# Side-chain replacements in a minibinder against a thioesterase

The target is a thioesterase from the Terrabacteria group.

Target sequence: MTRTEPSEFVAATDFVVDELNAVSLRGHVQLGTNHHTPWGVVHGGLFTTIVESAASIGASFAVNEYGQFAVGVHNATDFLRPGSSGLALVEATALHQGRTQQLWEVIITDDASSKVLARGQLRLLLNPRI

Starting binder sequence: SDLDEIVRRPPGNFLQKQIARLILKKAFEGEDEEEGRRVLEDELRNFPFADQLDAENIEALREGVAEYFRRRRAREAQ

A model of the two together, with the target as the first chain:
Amino acid sequence: MTRTEPSEFVAATDFVVDELNAVSLRGHVQLGTNHHTPWGVVHGGLFTTIVESAASIGASFAVNEYGQFAVGVHNATDFLRPGSSGLALVEATALHQGRTQQLWEVIITDDASSKVLARGQLRLLLNPRI
Amino acid sequence: SDLDEIVRRPPGNFLQKQIARLILKKAFEGEDEEEGRRVLEDELRNFPFADQLDAENIEALREGVAEYFRRRRAREAQ
Repeated sequence: MTRTEPSEFVAATDFVVDELNAVSLRGHVQLGTNHHTPWGVVHGGLFTTIVESAASIGASFAVNEYGQFAVGVHNATDFLRPGSSGLALVEATALHQGRTQQLWEVIITDDASSKVLARGQLRLLLNPRI
Repeated sequence: SDLDEIVRRPPGNFLQKQIARLILKKAFEGEDEEEGRRVLEDELRNFPFADQLDAENIEALREGVAEYFRRRRAREAQ
């Protein structure tokens, strides 16, 4: 399998990374009907997937200089307000960056109302790359 | 935006596209095309995830820088 495979699960979220450093990631997603359940609200799994991706990218970025990457081992995401449409802002922040594990918080906010839609934490294990 | 449109063109998986977007964002801040190209090559050497990019991704980034500054020069000439 080549690395040029274009479509994948995370891409379907339409999540976009805007800024990234060793301790934080900022991004966004434009919520729309392609993210909805049959009941017309954003599927909670969208938020859980964005939490996983944002924290994994942030943690892996932070440890890349050490020849490592990060893999999520526990995702706890709370769905605090239903999403429907519009711009959502994603902010991931490192809470703990240890030798073998990291913990990241990811907050997803509706831009128009400033209300938090979802808040998650991801614990990650650090693994060597080949 | 020009960033969003140009970034859609390179092939790649989700991570590769995010890397491309972040690198191009810095290159597009250059004063002119020469600086933009220099920034791109610096980022390709130093950006932590740059080793996830293959030759096709990298060539697309170089073309993206050229396209962005072509558009900017055209706007500035009006």

All structures and binding effects here are computed predictions, not experimental measurements.

## The second helix and the loop beyond it

The binder's Phe14 rests against target Glu8, Val10, Ala11 and Phe15, and its backbone hydrogen-bonds to Glu8. Does tryptophan in place of Phe14 weaken binding?

No, it is predicted to strengthen it, and this variant becomes the parent sequence. Trp14 gives up target Glu8, keeps the other neighbours, reaches Val17 and Ile57, and hydrogen-bonds to the backbone of Phe15. The larger ring probably covers more of this hydrophobic patch.

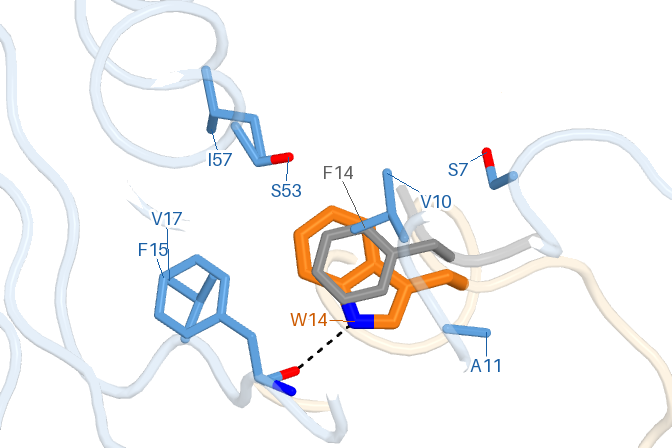
Tryptophan (orange) in place of Phe14 (gray), with target residues including Val10, Phe15, Val17 and Ile57 in blue. Each close-up shows one of several predicted models, with close polar atoms joined by dashes; only those that persist from model to model count as bonds in the text.

In the binder's loop, Phe47 lies against target Phe61. How does a variant with tryptophan in place of Phe47 compare with the parent sequence?

Its predicted affinity falls short. Trp47 still meets only Phe61. Elsewhere some contacts form, while binder Arg21 loses its hydrogen bond to target Val17. The extra bulk may shift the binder, but the contacts offer no clear explanation.

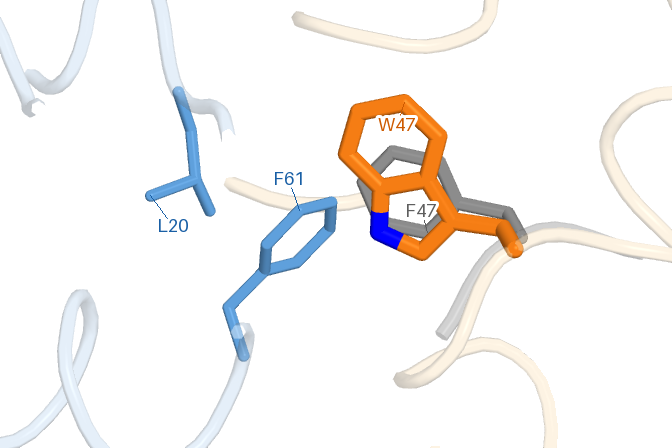
Tryptophan in place of Phe47, beside target Leu20 and Phe61.

Binder Arg21 touches target Val16, hydrogen-bonds to the backbone of Val17 and forms a salt bridge with Asp18. Is valine in place of Arg21 positive, negative or neutral for affinity?

Strongly negative, the prediction says. Val21 only grazes target Val17, and binder Lys25 trades its backbone bond to Asp18 for a salt bridge. Valine is probably too short to reach along this target strand, and it also suits a helix less well.

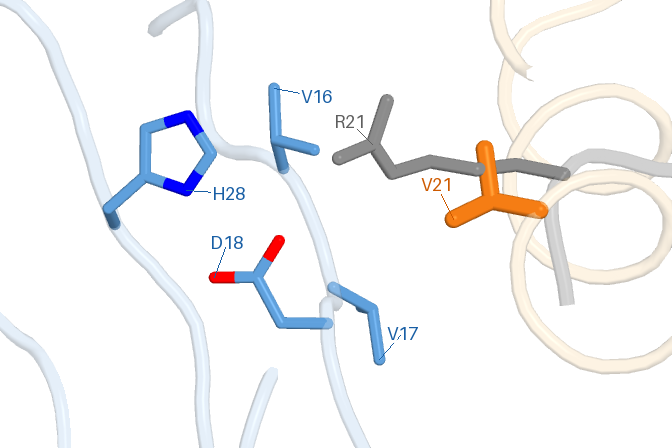
Valine in place of Arg21, near target Val16, Val17 and Asp18.

Binder Gln16 has no lasting target contact, Phe47 meets target Phe61, and Asp51 pairs with target Arg129. How do valine in place of Gln16, methionine in place of Phe47 and glutamate in place of Asp51 affect the binder?

The variant is expected to underperform the parent sequence. Met47 and Glu51 only brush their partners, and binder Arg21 loses its bond to target Val17. Looser loop contacts may be responsible, though no single replacement can be blamed.

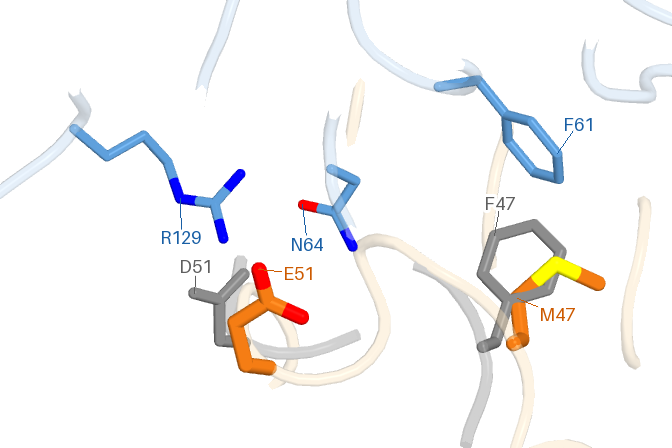
Methionine in place of Phe47 and glutamate in place of Asp51, with target Phe61, Asn64 and Arg129.

Binder Lys25 hydrogen-bonds to the backbone of target Asp18. Where does a variant with serine in place of Lys25 rank?

Its predicted binding is about level with that of the parent sequence, which is retained. Ser25 makes no stable contact, and binder Arg21 loses its bond to target Val17. Both hydrogen bonds appear dispensable, perhaps because water can substitute for them.

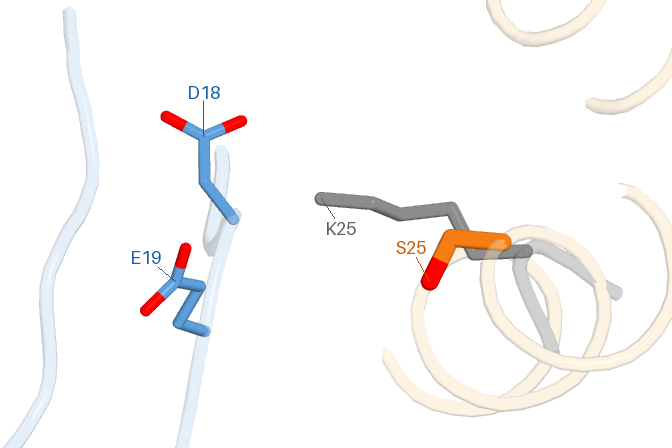
Serine in place of Lys25, near target Asp18 and Glu19.

Binder Asn13 touches target Pro6, Leu15 grazes target Ser7, and Lys25 bonds to target Asp18. Which way, if any, would glutamine in place of Asn13, valine in place of Leu15 and arginine in place of Lys25 move binding?

Sharply downward, as modelled. Gln13 adds target Glu5, Val15 falls out of contact, and Arg25 adds a salt bridge to Asp18. Binder Arg21 loses both its salt bridge and its hydrogen bond. The arginines may compete for Asp18, but the three effects cannot be separated.

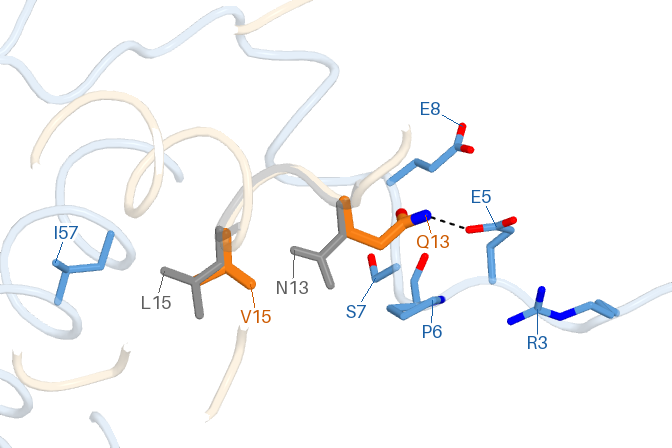
Glutamine in place of Asn13 and valine in place of Leu15, with target Glu5, Pro6, Ser7 and Ile57.

Binder Asp51 forms a salt bridge with target Arg129. Does glutamine in place of Asp51 weaken binding?

Yes, it is predicted to. Gln51 loses the bridge and only skims target Asn64, although binder Leu22 gains contact with target Asp18. A neutral amide is probably a poor substitute for a negative charge facing arginine.

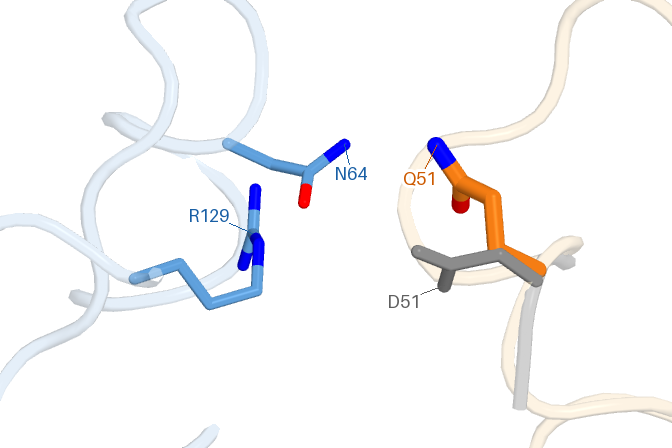
Glutamine in place of Asp51, near target Asn64 and Arg129.

## Hydrophobic side chains facing the target's strand and helices

Binder Leu22 nestles against target Val17, Glu19 and Leu20. How does a variant with tyrosine in place of Leu22 compare in affinity?

It is predicted to fall far short of the parent sequence. No reliable bound arrangement emerges, so its contacts are unknown. A long, rigid ring with a polar tip may not fit where leucine does.

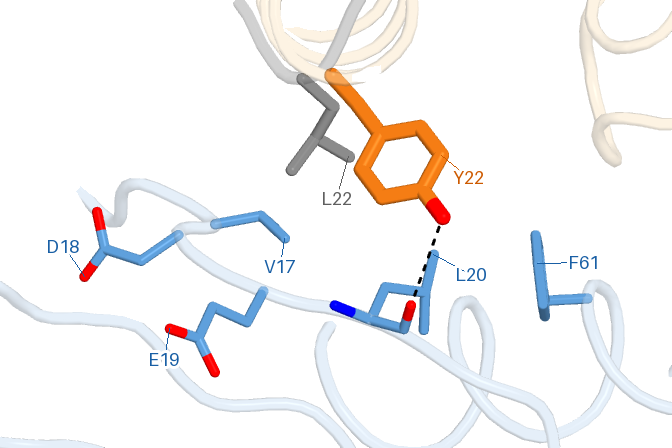
Tyrosine in place of Leu22, with target Val17, Glu19, Leu20 and Phe61.

Binder Trp14 covers target Val10, Ala11, Phe15, Val17 and Ile57 and bonds to the Phe15 backbone. Is leucine in place of Trp14 positive, negative or neutral?

Strongly negative for computed affinity. The binder can no longer be placed on the target with confidence. Hydrophobicity alone seems insufficient here, and the patch probably needs a broad aromatic face.

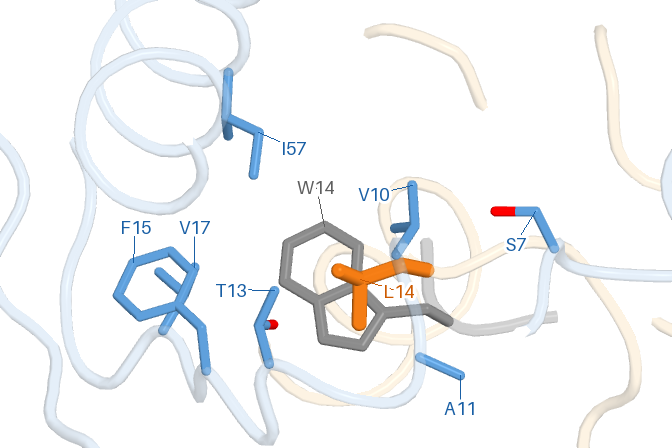
Leucine in place of Trp14, with target Val10, Ala11, Phe15, Val17 and Ile57.

Binder Phe49 sits against Ser60 and Phe61 on a target helix. What does leucine in place of Phe49 do for binding?

The variant is predicted to outperform the parent sequence and takes over that role. Leu49 keeps both contacts and adds target Asn64, while binder Leu15 gains target Ile57 and binder Leu22 gains target Asp18. The smaller side chain may let both loop and helix settle closer.

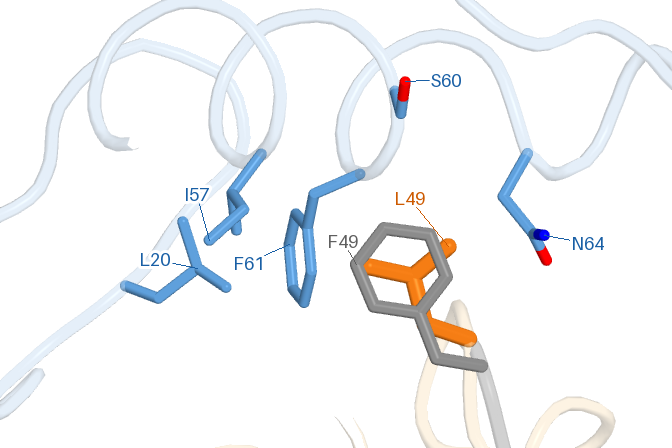
Leucine in place of Phe49, beside target Ile57, Ser60, Phe61 and Asn64.

## The middle of the second helix and the loop near target Phe61

Binder Pro11 touches target Arg3, Gln18 lies against target Val17 and bonds to its backbone, and Asp51 pairs with target Arg129. Where does a variant rank with glutamate in place of Pro11, leucine in place of Gln18 and glutamate in place of Asp51?

Far below the parent sequence in predicted binding, with no dependable model of the complex. Leucine cannot make glutamine's side-chain hydrogen bond, which is one plausible cause among three simultaneous changes.

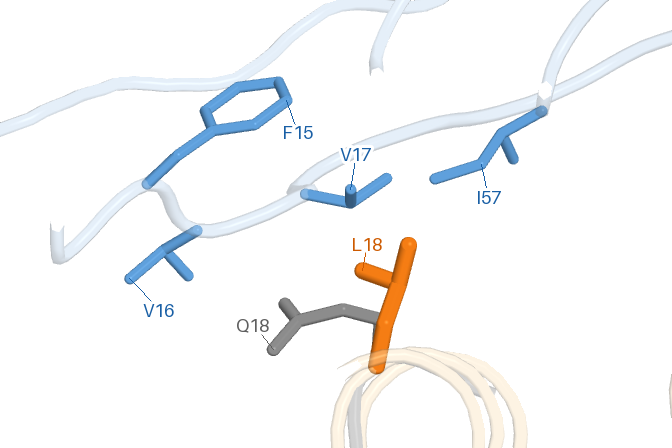
Leucine in place of Gln18, overlaid on the parent's pose near target Phe15, Val16, Val17 and Ile57.

Binder Gln18 and Arg21 both bond to target Val17, Arg21 also meets target Val16 and Asp18, and Phe47 touches target Phe61. Which way would methionine in place of Gln18, glutamate in place of Arg21 and tyrosine in place of Phe47 move binding?

Steeply downward in the prediction, which leaves the binder's position uncertain. Glu21 may repel target Asp18, and Met18 lacks the hydrogen-bonding amide, but the individual costs are unknown.

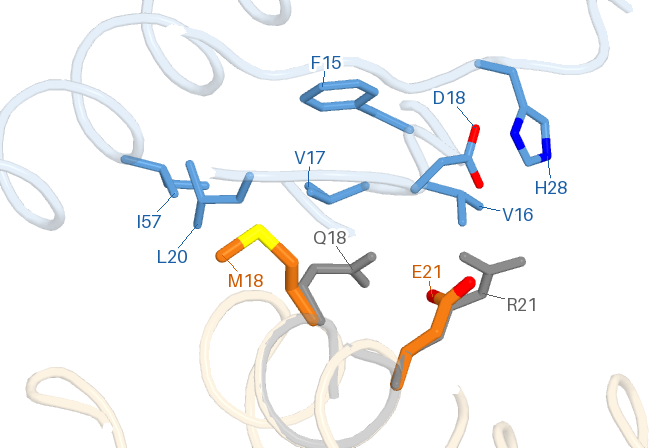
Methionine in place of Gln18 and glutamate in place of Arg21, overlaid on the parent's pose near target Val16, Val17 and Asp18.

Binder Leu49 contacts target Ser60, Phe61 and Asn64. Does alanine in place of Leu49 weaken binding?

Yes, predicted binding drops greatly. Ala49 retains only a glancing contact with Asn64. Since leucine also beats phenylalanine, the site seems to prefer an intermediate size that fills the space without crowding it.

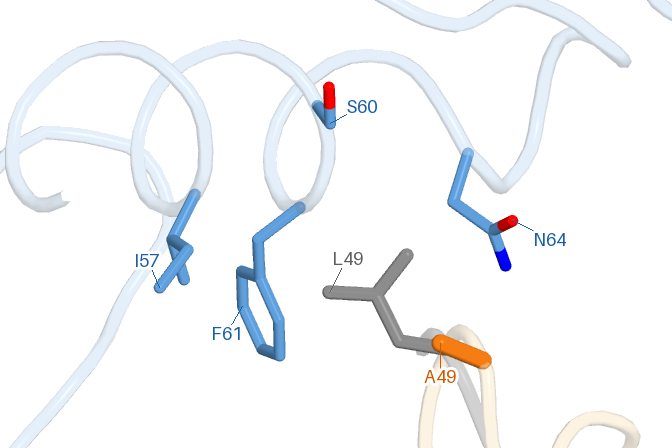
Alanine in place of Leu49, beside target Ser60, Phe61 and Asn64.

Binder Gln18 rests on target Val17 and hydrogen-bonds to its backbone. How does leucine in place of Gln18, on its own, compare with the parent sequence?

It falls far short in predicted affinity and yields no trustworthy bound structure. Glutamine's amide probably anchors the helix to the target strand. This replacement alone could account for the result of the earlier triple variant containing it.

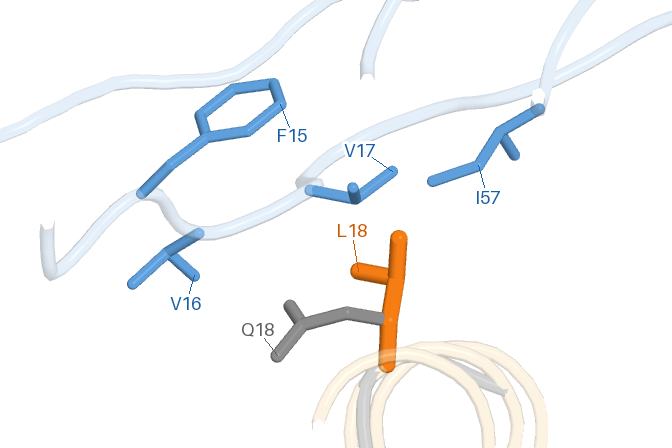
Leucine in place of Gln18 alone, superimposed on the parent's pose with target Phe15, Val16, Val17 and Ile57.

## The polar rim and the second helix

Binder Gln52 makes no persistent contact with the target. Is glutamate in place of Gln52 positive, negative or neutral for affinity?

Roughly neutral by prediction, so the parent sequence stands. Glu52 does form a salt bridge with target Arg129. That arginine already has binder Asp51 as a partner, so another acid may add little.

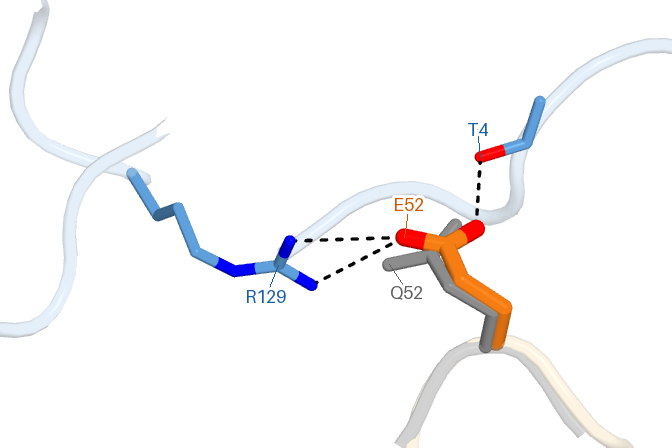
Glutamate in place of Gln52, near target Thr4 and Arg129.

Glu56, in the binder's fourth helix, lightly brushes target Arg3. How does arginine in place of Glu56 affect binding?

The variant is expected to roughly match the parent sequence and is not carried forward. Arg56 has no lasting target contact. The position is probably too peripheral for even a charge reversal to matter.

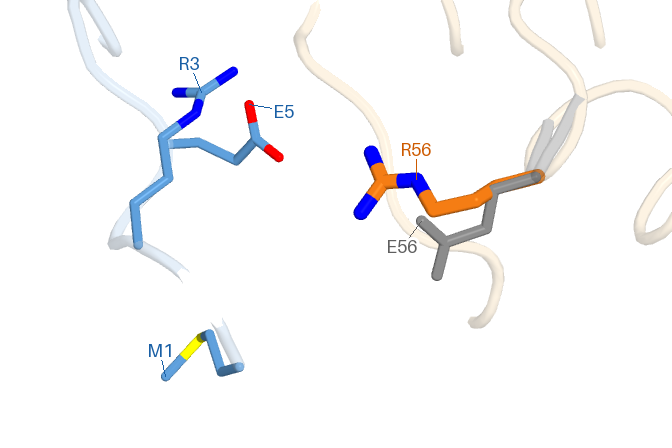
Arginine in place of Glu56, near target Met1, Arg3 and Glu5.

Binder Pro10 has no stable target contact, Arg21 engages target Val16, Val17 and Asp18, and Lys25 bonds to the Asp18 backbone. Where does a variant rank with glutamate in place of Pro10, lysine in place of Arg21 and arginine in place of Lys25?

Far below the parent sequence in computed binding, and without a reliable placement. Keeping both positive charges is not enough here. Lysine may lack arginine's reach, or losing proline may loosen the binder's loop, but neither idea is tested alone.

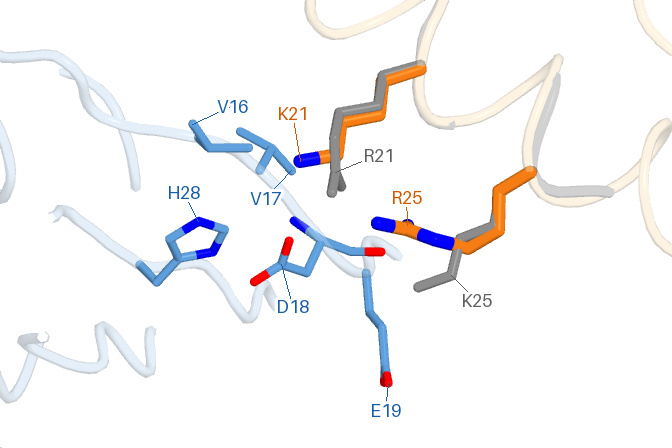
Lysine in place of Arg21 and arginine in place of Lys25, overlaid on the parent's pose near target Val16, Val17, Asp18 and Glu19.

Binder Trp14 spans target Val10, Ala11, Phe15, Val17 and Ile57, while binder Gln52 and Asp54 have no lasting target contacts. Which way would phenylalanine in place of Trp14, glutamate in place of Gln52 and threonine in place of Asp54 move binding?

Upward, according to the prediction, and this variant becomes the parent sequence. Phe14 touches target Val10, Ala11 and Phe15 and regains its backbone bond to Glu8. Glu52 only grazes target Arg129, and Thr54 makes no stable contact. Binder Asp51 gains a hydrogen bond to target Asn64, while binder Arg21 loses its hydrogen bond and salt bridge.

These contacts do not readily explain the gain. Tryptophan beats phenylalanine in the starting background and Glu52 alone is neutral, so Thr54 or the combination may matter, but neither is isolated.

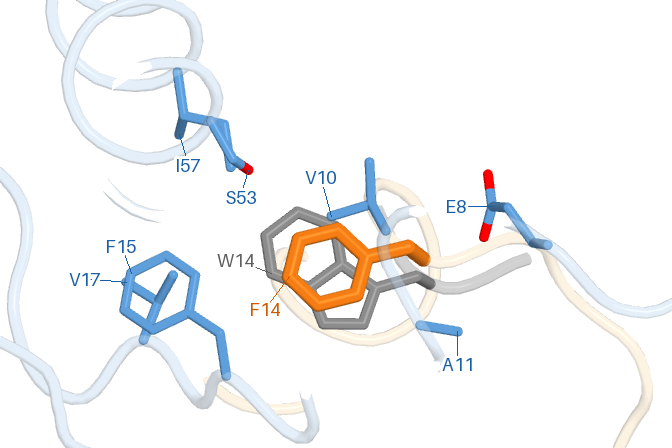
Phenylalanine in place of Trp14, with target Glu8, Val10, Ala11, Phe15, Val17 and Ile57.

## The whole interface

That last variant is the best overall and is predicted to bind far better than the starting design, with a confidently modelled interface. It carries leucine in place of Phe49, glutamate in place of Gln52 and threonine in place of Asp54, with position 14 back to phenylalanine.

Final binder sequence: SDLDEIVRRPPGNFLQKQIARLILKKAFEGEDEEEGRRVLEDELRNFPLADELTAENIEALREGVAEYFRRRRAREAQ

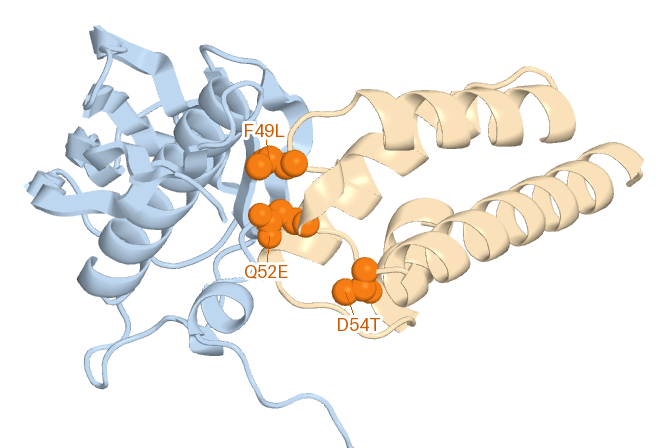
The final complex, with the target pale blue, the binder pale orange and side chains that differ from the start as orange spheres.

Along the binder's second helix, the predictions favor an aromatic ring at position 14 over target Val10, Ala11 and Phe15. Against the target strand from Val16 to Leu20, they favor glutamine at 18 for its bond to the backbone, leucine at 22, and arginine at 21. That arginine's reach may matter more than its polar bonds, which the best design lacks.

In the binder's loop, they favor phenylalanine at 47 and a medium-sized hydrophobic residue, leucine, at 49, both against target Phe61, with aspartate at 51 facing target Arg129. Binder positions 25, 52 and 56 tolerate the single replacements tried.

The predictions argue against enlarging the side chains at 22 and 47, shortening those at 21 and 49 to valine and alanine respectively, and removing the ring at 14, the amide at 18 or the charge at 51.